Researcher: The target is ribosomal RNA small subunit methyltransferase E from Flavobacteriales, and the binder is a nanobody, with each chain numbered sequentially.

Target: MHHFWGLRQGSNLILSEEEARHARSVLRINDGDPVRVLDGLGSAWDGPIRFVGKREAVVADAVELPNYGTVSGHLHLYLAPTKNADRTEWLLEKAVEMGIHAVTLLECARSERKHLKHDRLVRVMQAACKQSQKGLLPVLNGPIPFNQAVAQCTESRKAIAALVEGSKSSFLPSELRTSPDHSWAVFIGPEGDFTPAEVDEAQRAGFDLVHLGPHRLRTETAGLYAVAAFAQRSENV

Starting nanobody: DVQLVESGGGLVQPGGSLRLSCAASESPFYTIPMAWYRQGPGEQRELVAVIMFLGITVYADSVKGRFTISRDNAKNMVYLLMSNLRPEDTAVYYCNRYRGGPWGQGTQVTVSS

In silico complex, binder last:
Amino acid sequence: MHHFWGLRQGSNLILSEEEARHARSVLRINDGDPVRVLDGLGSAWDGPIRFVGKREAVVADAVELPNYGTVSGHLHLYLAPTKNADRTEWLLEKAVEMGIHAVTLLECARSERKHLKHDRLVRVMQAACKQSQKGLLPVLNGPIPFNQAVAQCTESRKAIAALVEGSKSSFLPSELRTSPDHSWAVFIGPEGDFTPAEVDEAQRAGFDLVHLGPHRLRTETAGLYAVAAFAQRSENV
Amino acid sequence: DVQLVESGGGLVQPGGSLRLSCAASESPFYTIPMAWYRQGPGEQRELVAVIMFLGITVYADSVKGRFTISRDNAKNMVYLLMSNLRPEDTAVYYCNRYRGGPWGQGTQVTVSS
């Protein structure tokens, strides 16, 4: 079953000219063949493709598959981009595979300023949605300053993962494994970690200082660990 | 939350052009589909154009080839370039997230000789 991006208009799903050309010319799909359309809003839609002229394709009378590939709950990853952009791209790809809901990029005291190629990050994420069969294209925001991210964060569980001294709770306390409807935010810092001042600011704003198990993790590994742990909880394991 | 303000409407002769603008008050919408809608007198609001991630666009048949939707993520702006305008394009034009969000006041476009 081939997956395409499309937009719902009435009972139809409309494919872009790019998707229509890909279906016809690259994949050699025929008129009337069954296809699956991702709407990016959480659903997939099944129906027969119809090519309209040279540049258009429509999927008529499509049947909705709601919450397609959706992980229960809501996880918002706040991430300081890595110095090597490939590591950030790898993390976003794998986070999409595991059903991440939103990503906000951070500017932290110890993070390196780089021009992020936002179109590239979106390309990685949308390709991951097709490959892992997800109806939701996760929100991508930022980069924004750390203090702004702390002030804007409204998820019901707010966690900051850091190596600084202080009381730390587990990212996934056993009680939260029974409440999949909660929204979670997790802050993952740059290679140099969050500063003590940043952690203190977050704690004053109601963040829990958490650990991601007993091992020292690179930024991208810590991010993946948090996303994977959340996804496993949402599967009621 | 995101506040969207439409502008750029006005009175124009048939065959003329206008560029509508939609300003967002908060962070960029990199992955969120944005759309222009319009509502003529006594009519239901209808979808005009949608822009998805990476510049993927879809248009209503009535405007295809004449209207161009675009977005500038650096400025938090969505645009609708309307060319070869016709009297039937007369409407209040609204910008919104595709299938979401509250409506703004819109911007009036009037096409008359």

How does it sit?

Modeller: Structures and outcomes here are all computed, with no lab measurement behind them. In CDR1, Tyr30 and Thr31 hydrogen-bond to the target's backbone and rest against its His118 and Val122, respectively. In CDR2, Phe53 meets target Trp5, Val122, Gln126 and Leu137. The binder's Val50, Met52, Val58 and Tyr98 gather around target Leu7.

Researcher: Does I56V weaken or strengthen the predicted grip?

Modeller: It weakens it greatly. The binder's Ile56, in CDR2, only grazes target Ser16 and Glu18, yet with valine no reliable pose emerges. Such faint contacts don't explain so large a loss.

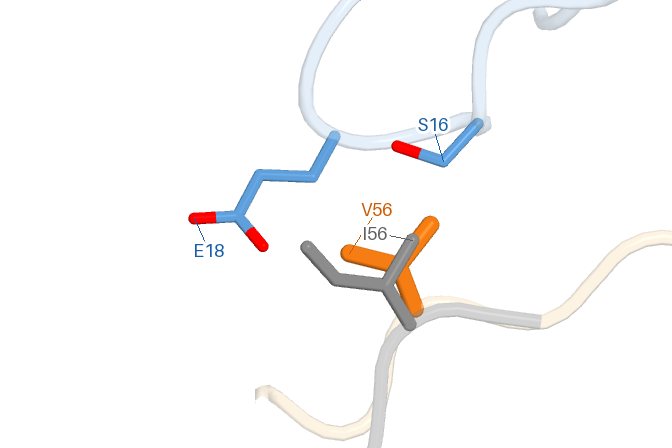
I56V overlaid on the earlier pose near Ser16 and Glu18, with the old side chain gray, the new one orange and target residues blue. Here and below, any dashes link polar atoms that lie close in one sampled model; the text goes by what most predictions agree on, which may be fewer bonds.

Researcher: After Y30W, does the nanobody bind more or less avidly?

Modeller: Less avidly, the prediction says. Tryptophan keeps tyrosine's contacts with target His118, Leu140 and Asn141 and adds Val122, but loses the hydrogen bond to the Gly142 backbone. The larger ring, lacking a hydroxyl, may fit less well.

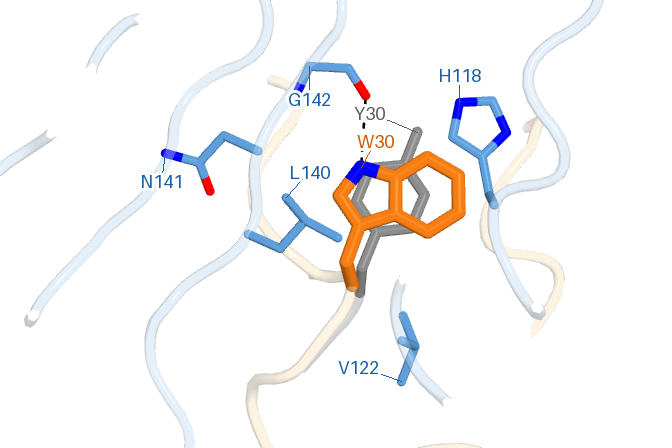
Y30W with target His118, Val122, Leu140, Asn141 and Gly142.

Researcher: Is the binder improved by Y30D?

Modeller: It appears not; predicted binding is far worse, and the pose becomes uncertain. A short, charged aspartate probably cannot replace the ring's packing against target His118 and Leu140.

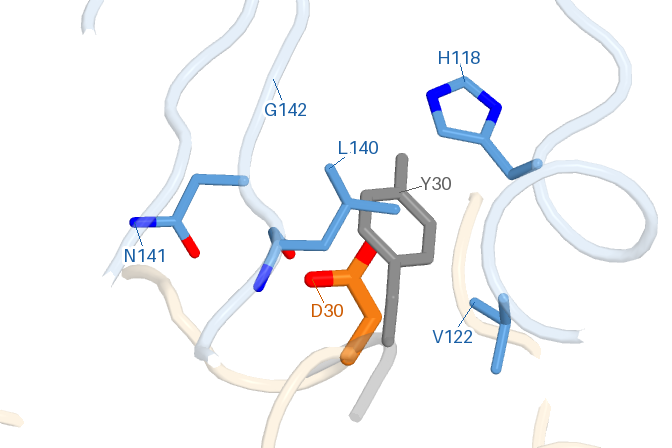
Y30D overlaid on the earlier pose near target His118, Leu140 and Gly142.

Researcher: Would P28E hurt how it sticks?

Modeller: Yes, it's predicted to hurt badly. Pro28 in CDR1 just brushes target Leu140 and Asn141, and the glutamate variant has no dependable pose. Charge may be unwelcome here, though the contacts don't settle it. The starting design remains the incumbent.

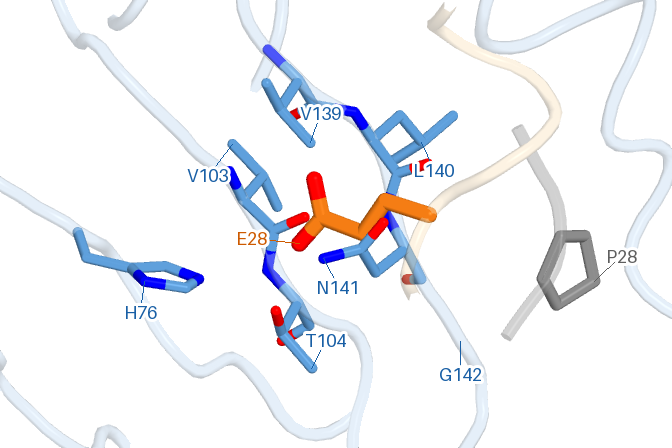
P28E overlaid on the earlier pose near target Val139, Leu140 and Asn141.

Researcher: Good or bad for binding: M52N+I56V?

Modeller: Good, as modelled, and the pair becomes the incumbent. Asn52 touches target Leu7 as methionine did, while Val56 now nestles against Leu7, Ile14 and Ser16. The binder's Leu54 and Val58 gain contacts with target Trp5 and Gln9, although Tyr30 lets go of Leu140, Asn141 and Gly142. CDR2 seems to settle differently on these strands. I56V alone fares badly and M52N is untested alone, so the credit belongs to the combination.

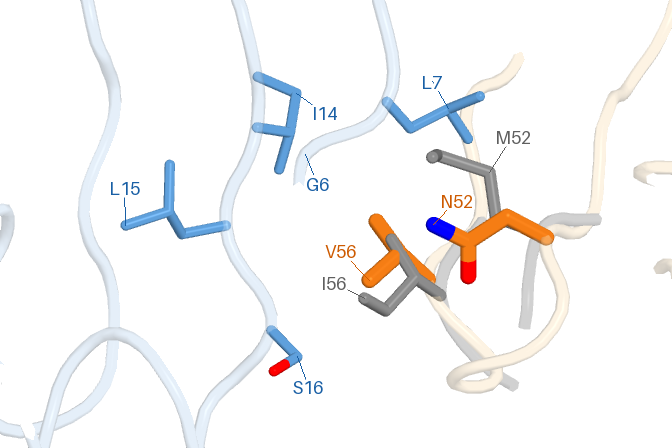
M52N+I56V near target Leu7, Ile14 and Ser16, with the old binder overlaid on the new pose.

Researcher: Evaluate L54M: better binder, worse binder, or equivalent?

Modeller: A better binder, by prediction, so it is carried forward. This CDR2 position keeps its contact with target Trp5 and adds Ser16. Methionine is longer and unbranched, which plausibly lets it reach both.

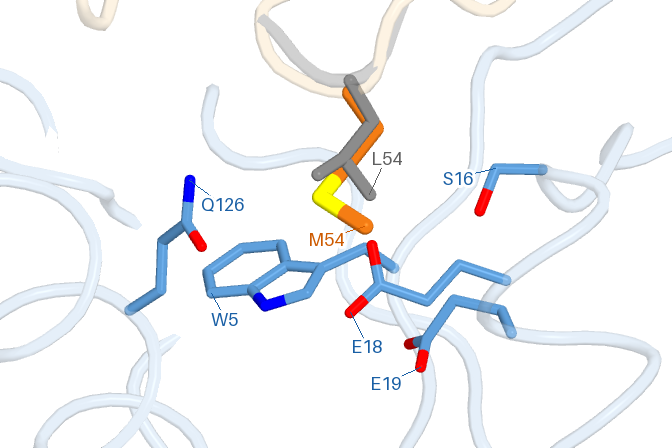
L54M with target Trp5, Ser16, Glu18 and Glu19.

Researcher: Does P28Y weaken or strengthen the grip?

Modeller: It strengthens the predicted grip and joins the incumbent. Like proline, tyrosine only skims target Asn141, while the binder's Met54 picks up target Glu19. The local contacts don't account for the gain; a change in loop shape might.

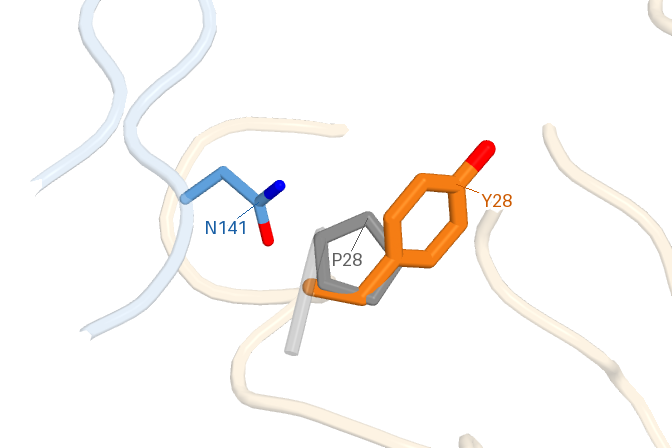
P28Y beside target Asn141.

Researcher: After F29L, is binding more or less avid?

Modeller: More avid, the modelling suggests, and the edit stays. Neither residue at this CDR1 position has a lasting target contact. Elsewhere, the binder's Glu26 gains a hydrogen bond to target Gln152, and its Phe53 trades Gln126 for Gly40. I infer an indirect effect on how the loops sit.

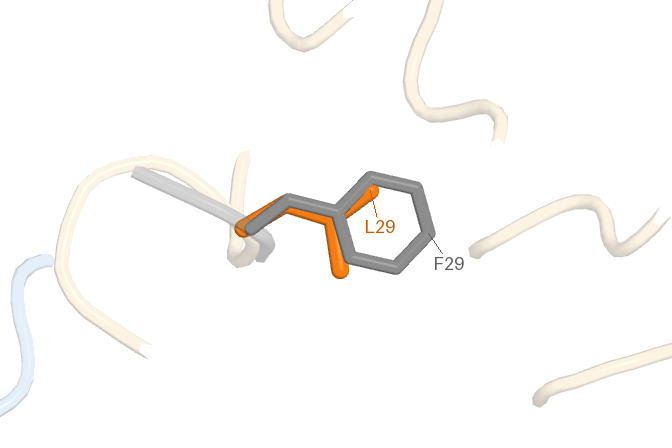
F29L, with no target residue close enough to be drawn.

Researcher: Is the binder improved by Y98W?

Modeller: It appears not; predicted binding falls sharply. Tyr98 in CDR3 now rests on target Leu41, and tryptophan touches both Leu41 and Leu7. But the binder's Glu26 loses target Asn141 and Ile144, and its Ser27 loses a backbone hydrogen bond with Gly142. The extra bulk may tilt the nanobody at CDR1's expense.

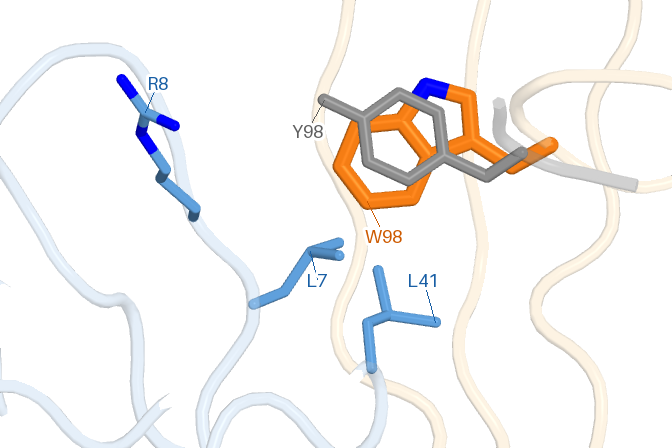
Y98W with target Leu7, Arg8 and Leu41.

Researcher: Would Y28L hurt how it sticks?

Modeller: Yes, it's expected to hurt. Both side chains make only glancing contact with target Leu140 and Asn141. With leucine, though, the binder's Glu26 loses target Ile144 and Gln148, and the Ser27 bond to Gly142 goes. Tyrosine may hold this stretch of loop in a more suitable shape.

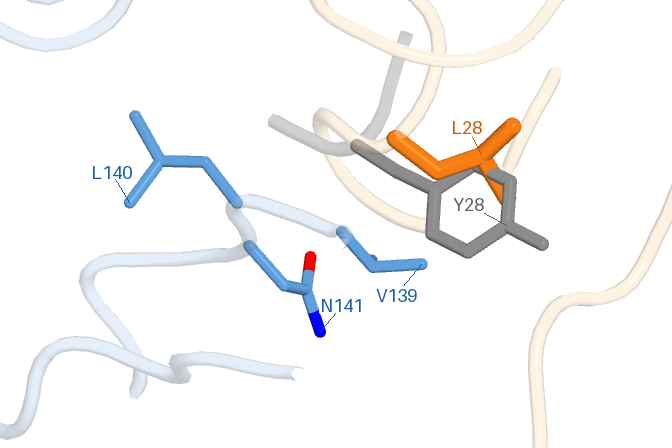
Y28L with target Val139, Leu140 and Asn141.

Researcher: Good or bad for binding: V50T+N52F?

Modeller: Very bad, in the prediction. The binder's Val50 and Asn52 both lie against target Leu7, and changing them leaves no trustworthy pose. Threonine brings a hydroxyl to a greasy contact and phenylalanine may crowd it, but their effects can't be separated.

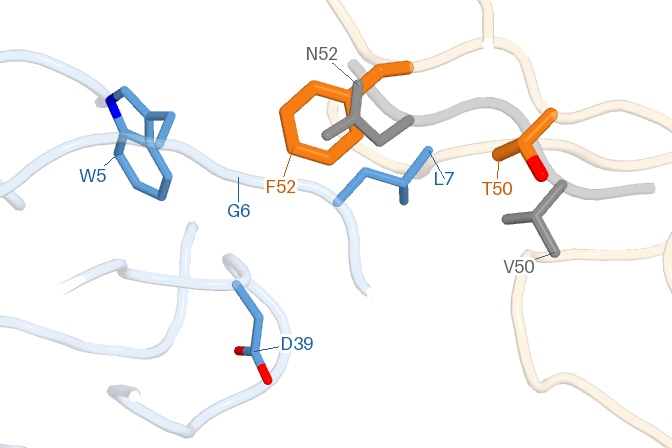
V50T+N52F with target Trp5, Gly6, Leu7 and Asp39.

Researcher: Evaluate Y30L: better, worse, or equivalent?

Modeller: A much worse binder, as computed. The incumbent's Tyr30 lies against target His118 and Val122, whereas leucine reaches only Val122. The binder's Glu26 also loses Asn141, Ile144 and Gln148. Hydrophobicity alone seems insufficient without the ring's reach.

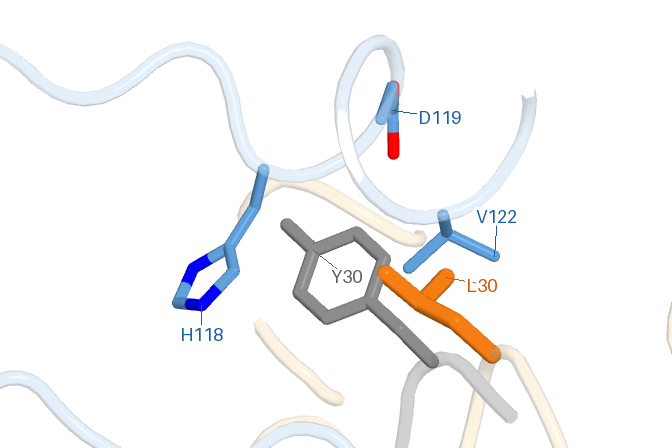
Y30L with target His118, Asp119 and Val122.

Researcher: Does F53Y weaken or strengthen the grip?

Modeller: It greatly weakens the predicted grip. The binder's Phe53 tucks against target Trp5, Gly40 and Leu137; tyrosine gives up all three for Gln126, and several Glu26 contacts disappear too. This largely nonpolar spot probably has no room or partner for the added hydroxyl.

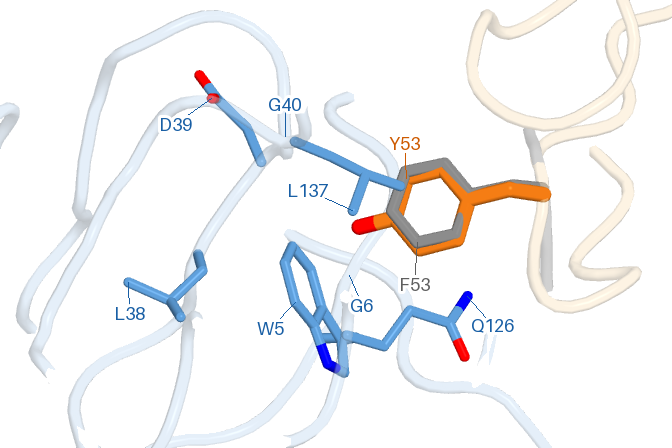
F53Y with target Trp5, Gly40, Gln126 and Leu137.

Researcher: After T31L, is binding more or less avid?

Modeller: Far less avid, by prediction. The binder's Thr31 touches target Val122 and Leu137 and hydrogen-bonds to the backbone of Pro138 and Leu140. Leucine keeps only Val122, while neighbouring Tyr30 loses His118 and Glu26 loses bonds to Asn141 and Gln152. A small side chain with a hydroxyl likely suits this close approach to the backbone.

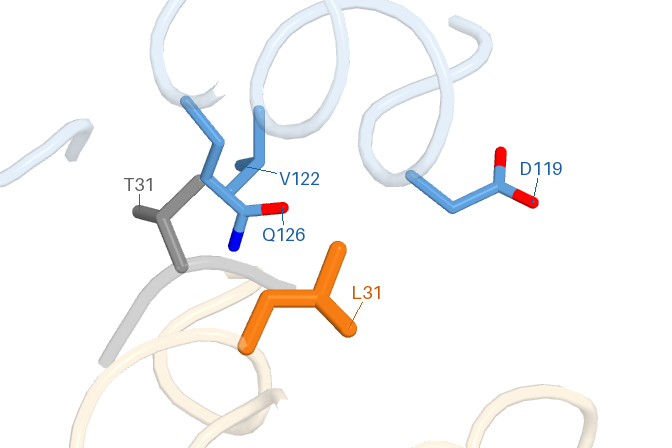
T31L near target Asp119, Val122 and Gln126, with the old binder overlaid on the new pose.

Researcher: Is the binder improved by Y30N?

Modeller: It appears not; predicted binding is far worse. Asparagine keeps target Val122 and hydrogen-bonds to Asp119, but gives up His118. Despite some new packing elsewhere, the binder's Glu26 loses its bonds to Asn141, Gln148 and Gln152. The new polar contact apparently cannot make up for the ring.

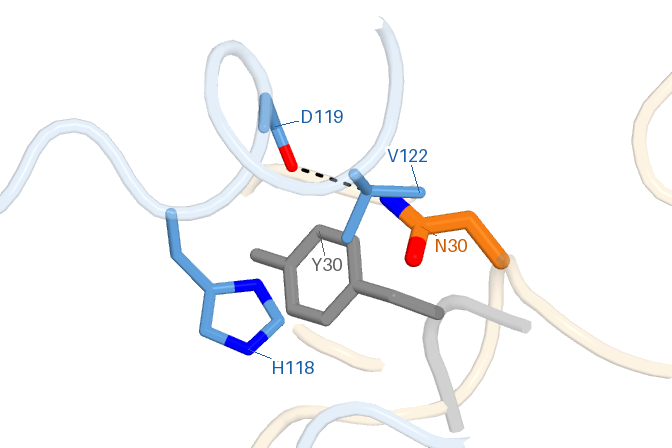
Y30N with target His118, Asp119 and Val122.

Researcher: Which design comes out best overall?

Modeller: The incumbent, carrying P28Y+F29L+M52N+L54M+I56V. It is predicted to bind far better than the start, with a confidently modelled interface.

Final nanobody: DVQLVESGGGLVQPGGSLRLSCAASESYLYTIPMAWYRQGPGEQRELVAVINFMGVTVYADSVKGRFTISRDNAKNMVYLLMSNLRPEDTAVYYCNRYRGGPWGQGTQVTVSS

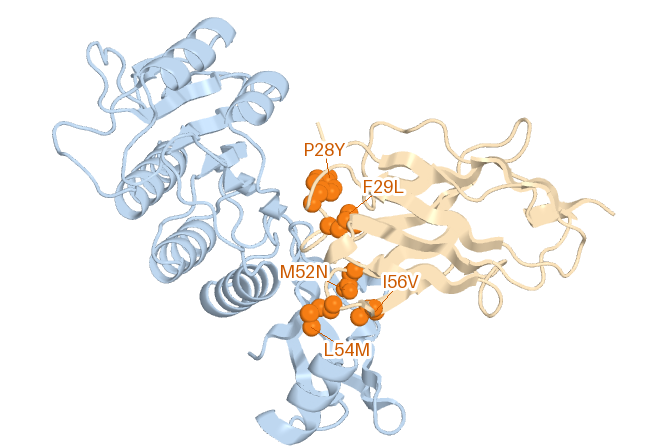
The whole final complex, with the target pale blue, the binder pale orange and side chains that differ from the start as orange spheres.

Researcher: What does this target want from a binder?

Modeller: In CDR1, the predictions favor tyrosine at 30, against target His118 and Val122, and threonine at 31, bonded to the target's backbone. They also favor keeping Glu26 within hydrogen-bonding reach of target Asn141, Gln148 and Gln152, and Ser27 paired with Gly142; contacts there recur as losses in poorer variants. The binder's Tyr28 and Leu29 seem to help indirectly.

In CDR2, they favor a nonpolar phenylalanine at 53 and a flexible methionine at 54, both against target Trp5. Around target Leu7 they favor compact side chains: Val50, Val58, and Asn52 together with Val56. In CDR3, tyrosine at 98 suits target Leu41.

They argue against tryptophan at 30 or 98, non-aromatic replacements at 30, glutamate or leucine at 28, leucine at 31, a hydroxyl on the ring at 53, V50T+N52F, and I56V on its own. An extra local contact is not enough when the rest of the modelled interface loosens.